The starting design is a nanobody that lays its third complementarity-determining region (CDR3) across the strands and neighboring loops of its target, a cupin domain protein, while CDR2 touches the edge of the site. No measurement supports the structures or binding outcomes described here; both are computed predictions.

Target sequence: MKNIKIQLFAILISLSAAAAPAAETAQGTGKVFEGENYTVIRETLPKGKEIPRHNHPGHTLLVTQTKGRSVFLFDGGKRQELRPGSVLKADGSEYVAIKITADSEFVIVLVKDGAR

Starting nanobody sequence: EVQLVESGGGLVQAGGSLRLFCAASGFTVSKYVIAWLRQAPGKRREWVADIDPKGNTDYADSVKDRFTISRDNAKNTVSLQMNSLKPEDTAIYFCARLKSYFLYTHRPSEESYDYWGQGTQVTVSS

Folding the sequences together gives this model.
């Protein structure tokens, strides 16, 4: 009963002296970092997977292909092939579909517009 | 074979609570985004909540603070605790597996998911 209040009070007193967080690393699939203006996602997709047409309104899309090969298909017949080391930047309002042409790994960053 | 099977639906009075379960086989739920969607009579399926591999959860505004999605890795299940139920929560509830994280921050559609359960009916009477 009272221990929770005592612990919270002690934590609140010490917060005035808190240092900035240390650098962070992450492994594994999923949303690995989320800040006020950005989200960082790691993704693994097998060859033959197709990601249907979608967009990310209000964001800038940044994709780094770290393994494999893929094709990003934008409206108007525009296409971009990604290989390990490729970095894609796209306006999130644009619709995109993705074909995975070899077992692939990605780092995906979504940045809220106006915070660039 | 990948399968998702919902259970726990039923008839409940308004203001009541119900817990739905989604049992998965053929894959590990903790490696995917698993979502609950619902379909009311005459309406399209709508996204309700999801949970990602890290345990992050998100909810539709209409169910926020009333519904809680959770995952049991040992049982390979995802559940949806539904509290303060309203007649407008009446629907068939489906669990589904997201195709890719590329789709996670996009407003999901039926095409965003590669596997679906067959659904469980929830009916909330006044």
């Amino acid at each position: 009963m009272k221990n929770i209040k005592i612990q919270l009070f002690a934590i609140l007193i010490s917060l005035s002296a808190a240092a900035a967080p240390a650098a962070e690393t992450a492994q594994g699939t999923g949303k690995v970092f989320e800040g006020e203006n950005y989200t960082v996602i790691r993704e693994t997709l097998p060859k033959g997977k197709e990601i249907p047409r979608h967009n990310h309104p209000g964001h800038t899309l940044l994709v780094t292909q770290t393994k494999g090969r893929s094709v990003f298909l934008f409206d108007g017949g525009k296409r971009q092939e990604l290989r390990p080391g490729s970095v894609l930047k796209a306006d999130g309002s644009e619709y995109v579909a993705i074909k995975i042409t070899a077992d692939s790994e990605f780092v995906i960053v979504l940045v809220k517009d106006g915070a660039r | 074979e990948v399968q998702l099977v919902e259970s726990g639906g039923g008839l409940v009075q308004a203001g009541g609570s119900l817990r739905l379960f989604c049992a998965a086989s053929g894959f590990t739920v903790s490696k995917y985004v698993i979502a609950w969607l619902r379909q009311a009579p005459g309406k399209r399926r709508e996204w309700v909540a999801d949970i990602d591999p890290k345990g992050n959860t998100d909810y539709a505004d209409s169910v926020k603070d009333r519904f809680t999605i959770s995952r049991d890795n040992a049982k390979n299940t995802v559940s949806l605790q539904m509290n303060s139920l309203k007649p407008e929560d009446t629907a068939i509830y489906f669990c589904a597996r997201l195709k890719s994280y590329f789709l996670y921050t996009h407003r999901p559609s039926e095409e965003s998911y590669d596997y679906w359960g067959q659904g469980t009916q929830v009916t909330v009477s006044s």

Residues are numbered sequentially along each chain, not by an antibody scheme. The binder's Phe102 sits in a hydrophobic pocket lined by target Leu45, Val63, Phe72, Ile98, Phe106 and Ile108. Nearby, binder Ser100 and the backbone of Tyr101 hydrogen-bond to target Glu43. Target Lys49 forms a salt bridge with binder Asp114 and also lies near the like-charged binder Arg97.

Round 1 changes the binder's lysine 99 to leucine in CDR3. The lysine rests against target Lys49 and makes a backbone hydrogen bond to it. Predicted affinity rises sharply, and the variant becomes the running best. Leu99 lacks that hydrogen bond in this model but touches target Ile51 and Pro52 as well as Lys49. The gain probably comes from covering nonpolar surface while removing a positive charge next to another.

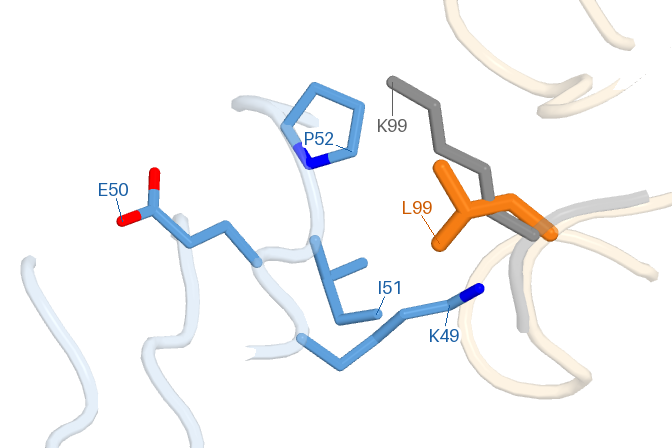
Lysine 99 to leucine, with the old side chain in gray, the new one in orange, and target Lys49, Glu50, Ile51 and Pro52 in blue. Only one of the repeated predictions is pictured each time, with dashes for its possible hydrogen bonds; the text goes by what most predictions agree on, which may be fewer bonds.

Round 2 changes serine 100 to lysine. The serine hydrogen-bonds to target Glu43 and lies against Ile51. The variant is predicted to bind far more weakly and is set aside. No reliable binding arrangement emerges. Although lysine could in principle pair with the glutamate, it may be too long for the space that serine fills.

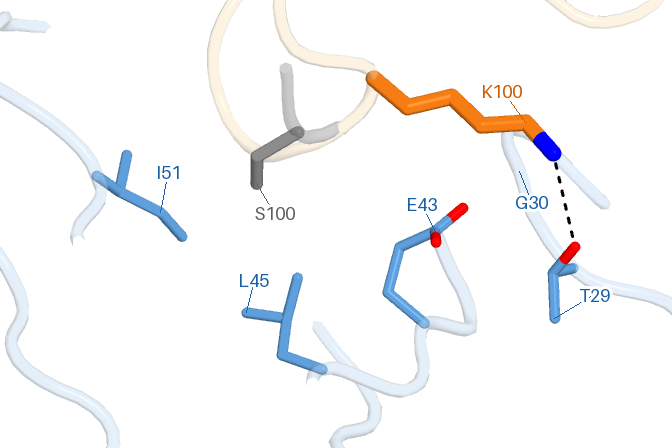
Serine 100 to lysine, shown with target Glu43, Leu45 and Ile51.

In round 3, the substitution is histidine 106 to leucine, at a CDR3 position that hydrogen-bonds to the backbone of target Asn55. The calculation strongly favors it, and it joins Leu99 in the running best. Leu106 leans on target His54, binder Tyr104 and Thr105 gain contacts with target Ile41 and His59 respectively, and the backbone bond at position 99 returns. A nonpolar side chain may seat this stretch of CDR3 better than the polar contact does.

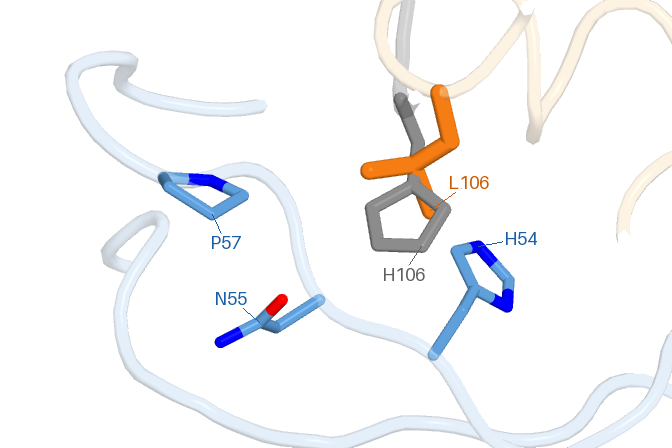
Histidine 106 to leucine, beside target His54, Asn55 and Pro57.

Round 4 combines tyrosine 101 to glutamate with phenylalanine 102 to leucine. The tyrosine lies over target Gly30, Ile41 and Glu43, and the phenylalanine fills the pocket. Predicted affinity falls steeply, so neither is kept. Glu101 retains the tyrosine's partners, but Leu102, though still bonded through its backbone to target His56, reaches only Ile108 of the pocket lining. An underfilled pocket is the likely cause, although the pair does not isolate it.

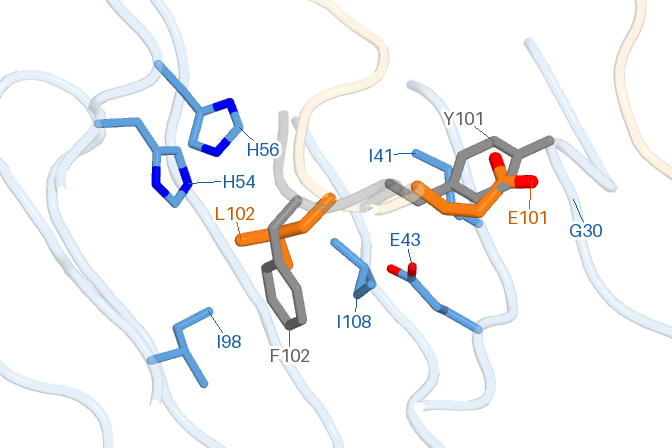
Tyrosine 101 to glutamate and phenylalanine 102 to leucine, with target Ile41, Glu43, His56 and Ile108.

Round 5 changes leucine 103 to arginine, where the leucine touches target Ile51 and His54. This is predicted to weaken binding greatly, and the running best stands. The variant cannot be placed on the target with confidence. A long, charged side chain plausibly fits poorly on this largely nonpolar patch.

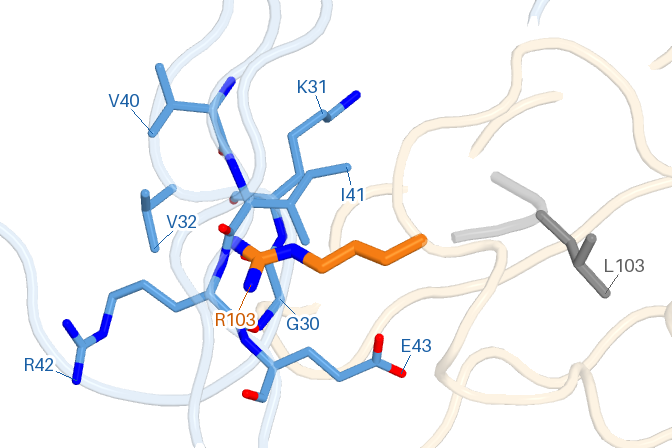
Leucine 103 to arginine, with the variant overlaid on the earlier design's pose near target Lys31, Ile41, Arg42 and Glu43.

Round 6 changes the same leucine 103 to valine, again beside target Ile51 and His54. Predicted affinity is essentially unchanged, and leucine stays. Valine keeps His54 and gives up Ile51; elsewhere, binder Leu106 gains target Pro57 and binder Leu99 no longer rests on target Lys49. A smaller hydrophobic residue appears sufficient here.

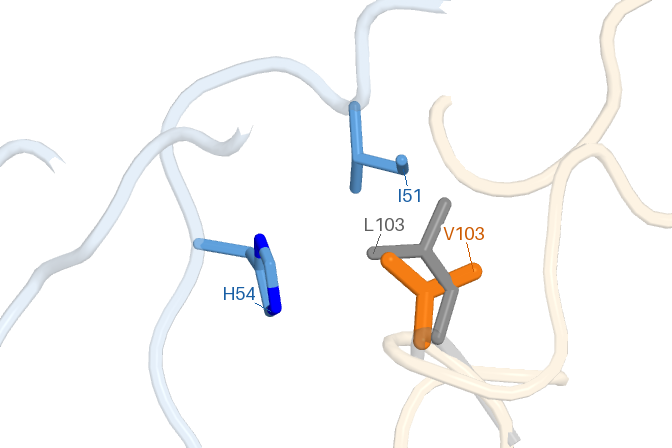
Leucine 103 to valine, next to target Ile51 and His54.

Round 7 takes leucine 106 to glutamine, replacing the side chain that leans on target His54. The variant is predicted to bind worse and is dropped. Glutamine still touches His54, but amid several shifts, binder Tyr104 loses its hydrogen bond to target Lys31 and its contact with Ile41. With both histidine and glutamine trailing leucine, the position seems to prefer a nonpolar residue.

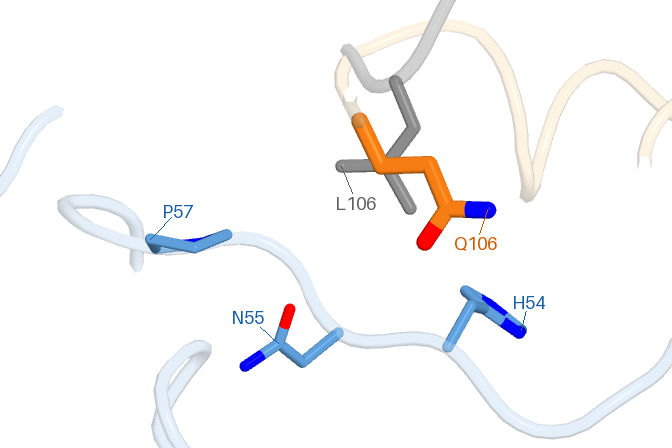
Leucine 106 to glutamine, with target His54, Asn55 and Pro57.

Round 8 pairs phenylalanine 102 to leucine with tyrosine 104 to arginine. The phenylalanine occupies the pocket, while the tyrosine lies against target Lys31 and Ile41 and hydrogen-bonds to the lysine. The pair is heavily disfavored by the calculation and is not carried forward. The nanobody shifts, leaving Leu102 against only target His56 and Ile108, and Arg104 without a stable partner. Suspicion again falls on the missing pocket ring, though either substitution could contribute.

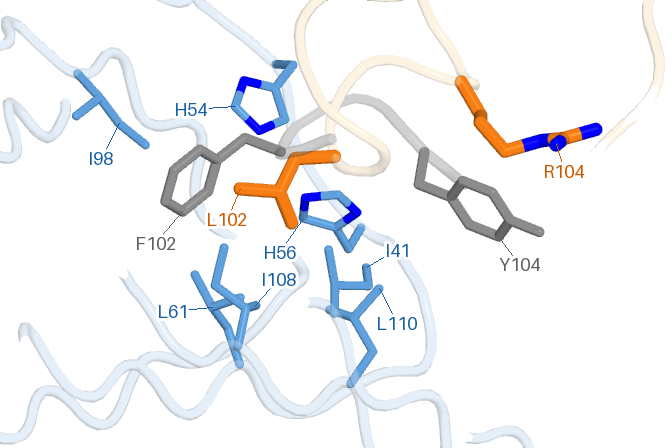
Phenylalanine 102 to leucine and tyrosine 104 to arginine, among target Ile41, His56, Ile98 and Ile108.

Round 9 changes threonine 105 to methionine. In the running best, the threonine touches target His59. Predicted binding holds about level, and threonine is retained. Methionine reaches target Leu110 as well as His59, but the added contact brings no evident benefit.

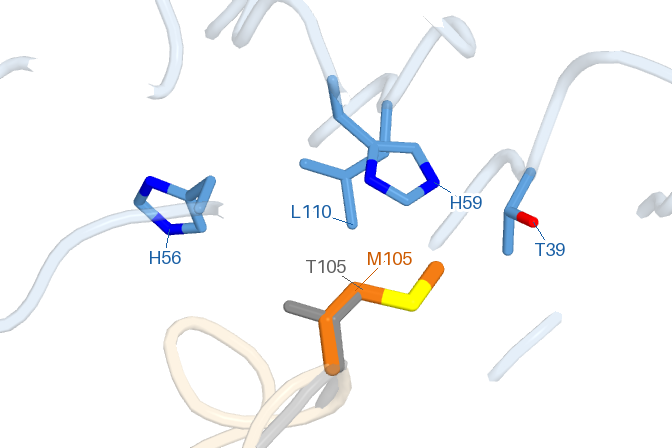
Threonine 105 to methionine, near target Thr39, His56, His59 and Leu110.

Round 10 changes tyrosine 101 to tryptophan and phenylalanine 102 to tyrosine, enlarging both the ring over target Gly30, Ile41 and Glu43 and the ring in the pocket. Predicted affinity falls a long way, and the running best is unchanged. The nanobody adopts a different pose, with Trp101 taking the pocket and Tyr102 displaced onto target Ile51 and His54. Filling the pocket is apparently not enough when the loop sits out of register.

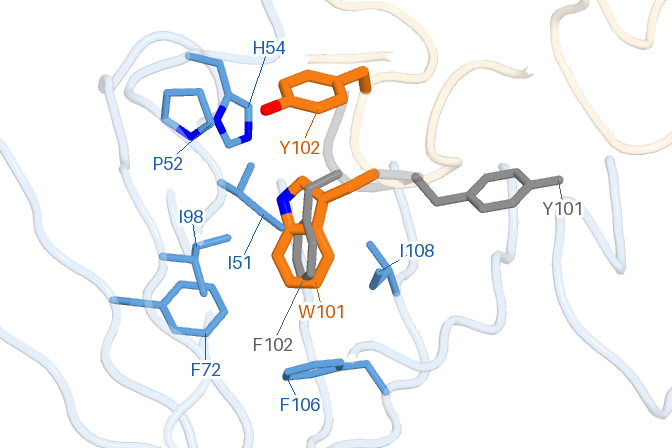
Tyrosine 101 to tryptophan and phenylalanine 102 to tyrosine, with target Ile51, His54, Phe72 and Phe106.

Round 11 combines tyrosine 101 to glutamate with tyrosine 104 to arginine. The first tyrosine covers target Gly30, Ile41 and Glu43, and the second Lys31 and Ile41. The variant is predicted to bind more tightly, and both substitutions enter the running best. Glu101 touches Ile41 and Glu43 and keeps the backbone hydrogen bond, while Arg104 lies along Lys31 and Ile41. Binder Pro53 and Lys54 in CDR2 now meet target Gly30, and binder Leu106 meets target Pro57.

Each new residue sits near a like charge on the target, so charge pairing across the interface does not explain the gain. Closer seating of CDR2 may, but neither substitution can be credited alone. Since each fared badly alongside Leu102, the result adds to the case against that leucine in rounds 4 and 8.

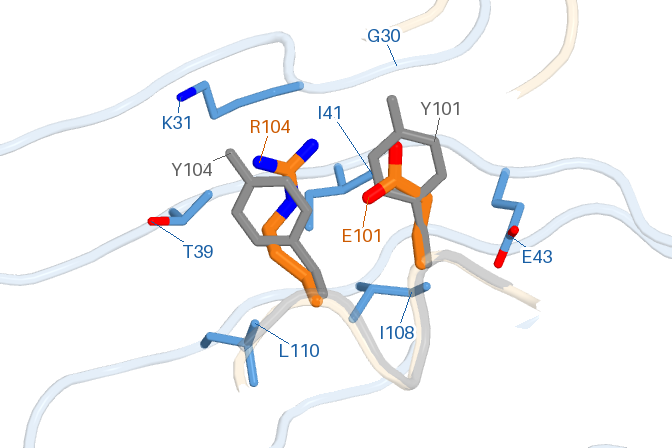
Tyrosine 101 to glutamate and tyrosine 104 to arginine, with target Gly30, Lys31, Ile41 and Glu43.

Round 12 changes the new glutamate 101 to isoleucine, where it touches target Ile41 and Glu43. The calculation strongly disfavors this, and glutamate remains. Ile101 keeps the backbone bond to Glu43 and lies against target Thr29, Gly30 and Ile41, while binder Pro53 loses Gly30 and binder Lys54 loses Thr29. The branched side chain may take surface that CDR2 otherwise uses.

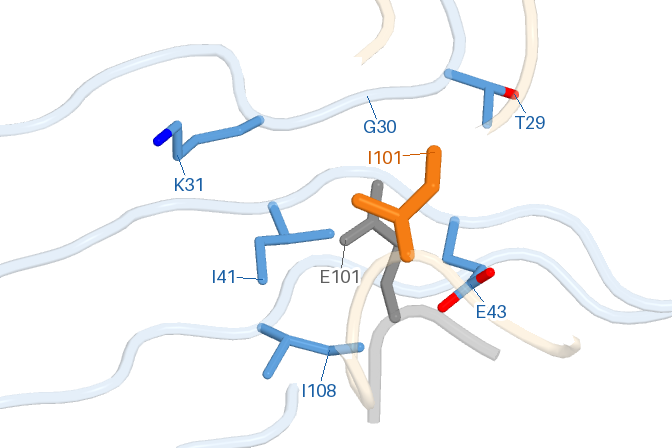
Glutamate 101 to isoleucine, beside target Thr29, Gly30, Ile41 and Glu43.

In round 13, the substitution is aspartate 114 to tyrosine, at the CDR3 residue that forms a salt bridge with target Lys49. The variant is predicted to bind much worse and is discarded. It has no dependable modelled pose. Losing the negative charge presumably leaves target Lys49 facing binder Arg97 without compensation, and the bulky ring may add to the cost.

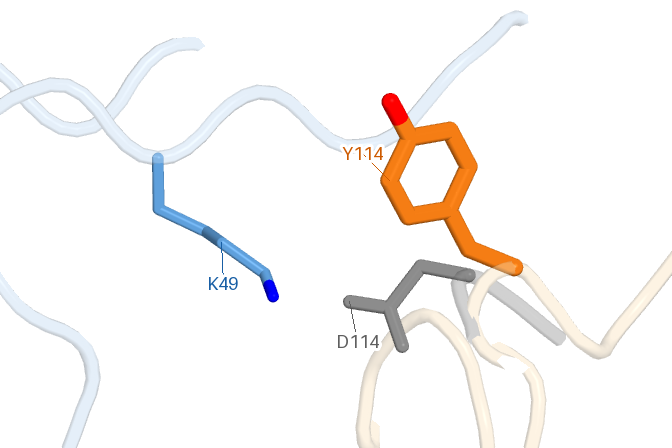
Aspartate 114 to tyrosine, with the variant superimposed on the earlier design's pose beside target Lys49.

Round 14 tries threonine 105 to methionine in the newer background, where the threonine touches target His59 and Leu110. Predicted affinity hardly moves, and threonine stays. Methionine adds target His56 and Pro57, but binder Leu106 loses Pro57 and binder Arg104 loses target Ile41. The gains and losses may simply cancel.

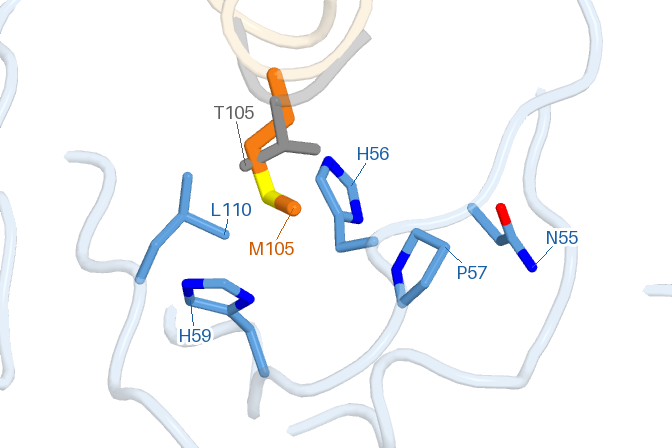
Threonine 105 to methionine, among target His56, Pro57, His59 and Leu110.

Round 15 changes glutamate 101 to arginine, reversing the charge that lies against target Ile41 and Glu43. This is predicted to weaken binding severely, so glutamate is kept. No trustworthy pose is found, and contacts therefore offer no explanation. Arginine might be expected to pair with Glu43, but it could fit poorly or be repelled by binder Arg104 and target Lys31.

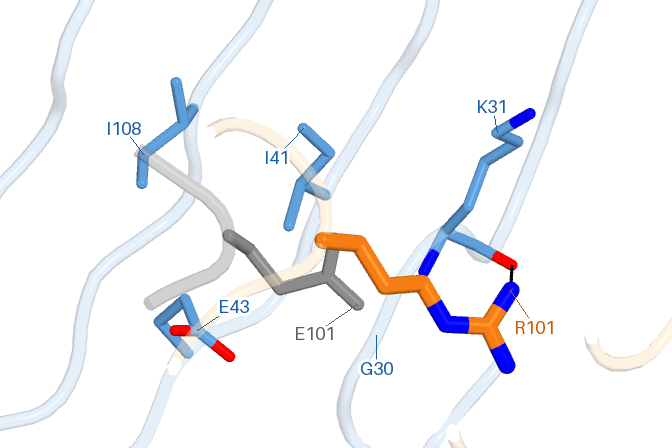
Glutamate 101 to arginine, with target Gly30, Lys31, Ile41 and Glu43.

Round 16 changes phenylalanine 102 to arginine. The ring sits in the pocket, with its backbone hydrogen-bonded to target His56. Predicted affinity falls drastically, and phenylalanine remains. The calculation settles on no convincing complex, probably because burying a charge among aliphatic and aromatic side chains is very costly.

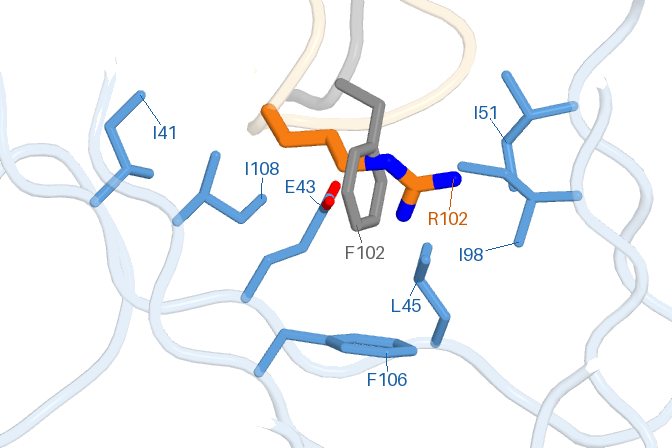
Phenylalanine 102 to arginine, with the variant placed in the earlier design's pose among target Leu45, Ile98, Phe106 and Ile108.

Round 17 changes asparagine 56 to arginine in CDR2. The asparagine rests on target Lys31 and hydrogen-bonds to its backbone. The variant is predicted to bind more weakly and is not kept. Arg56 preserves both contacts and adds a hydrogen bond to the backbone of target Val32, so the contacts do not account for the loss. Another positive charge near Lys31 is one possible cause.

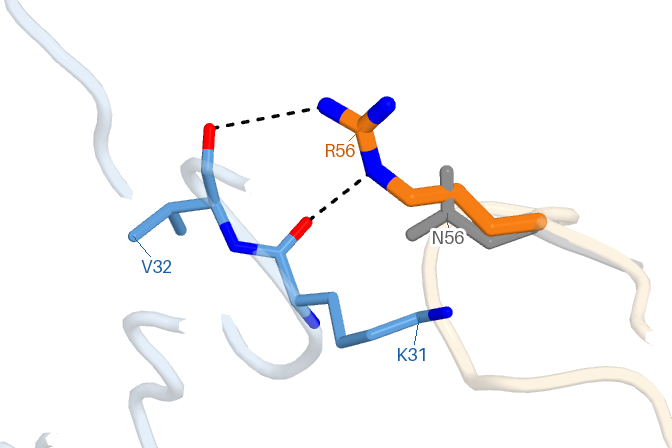
Asparagine 56 to arginine, next to target Lys31 and Val32.

The best design overall is that of round 11, which is predicted to bind far better than the start. It carries lysine 99 to leucine, tyrosine 101 to glutamate, tyrosine 104 to arginine and histidine 106 to leucine.

Final nanobody sequence: EVQLVESGGGLVQAGGSLRLFCAASGFTVSKYVIAWLRQAPGKRREWVADIDPKGNTDYADSVKDRFTISRDNAKNTVSLQMNSLKPEDTAIYFCARLLSEFLRTLRPSEESYDYWGQGTQVTVSS

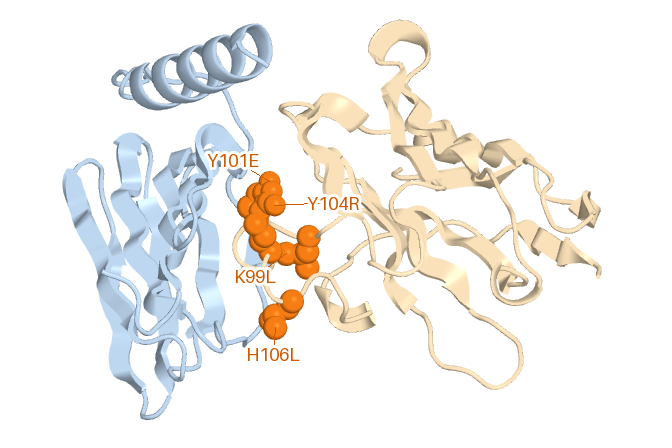
The whole final complex, with the target in pale blue, the binder in pale orange and the side chains that differ from the start as orange spheres.

Against this target, the predictions favor a CDR3 anchored by phenylalanine at 102 in the hydrophobic pocket and flanked by nonpolar side chains along the target's Ile51 to Pro57 stretch: leucine at 99 and 106, and leucine or valine at 103. They also favor keeping the binder's small polar and acidic partners, with Ser100 at target Glu43, Asp114 at target Lys49 and Asn56 at the backbone of target Lys31. Glutamate at 101 and arginine at 104 are favored as a pair, while position 105 accepts threonine or methionine about equally.

The calculations disfavor lysine at binder positions 99 and 100, arginine at 56, 101, 102 and 103, isoleucine at 101, histidine or glutamine at 106, and tyrosine at 114. Every variant that replaces Phe102 is also predicted to bind far worse, even when another aromatic ring takes its place in the pocket.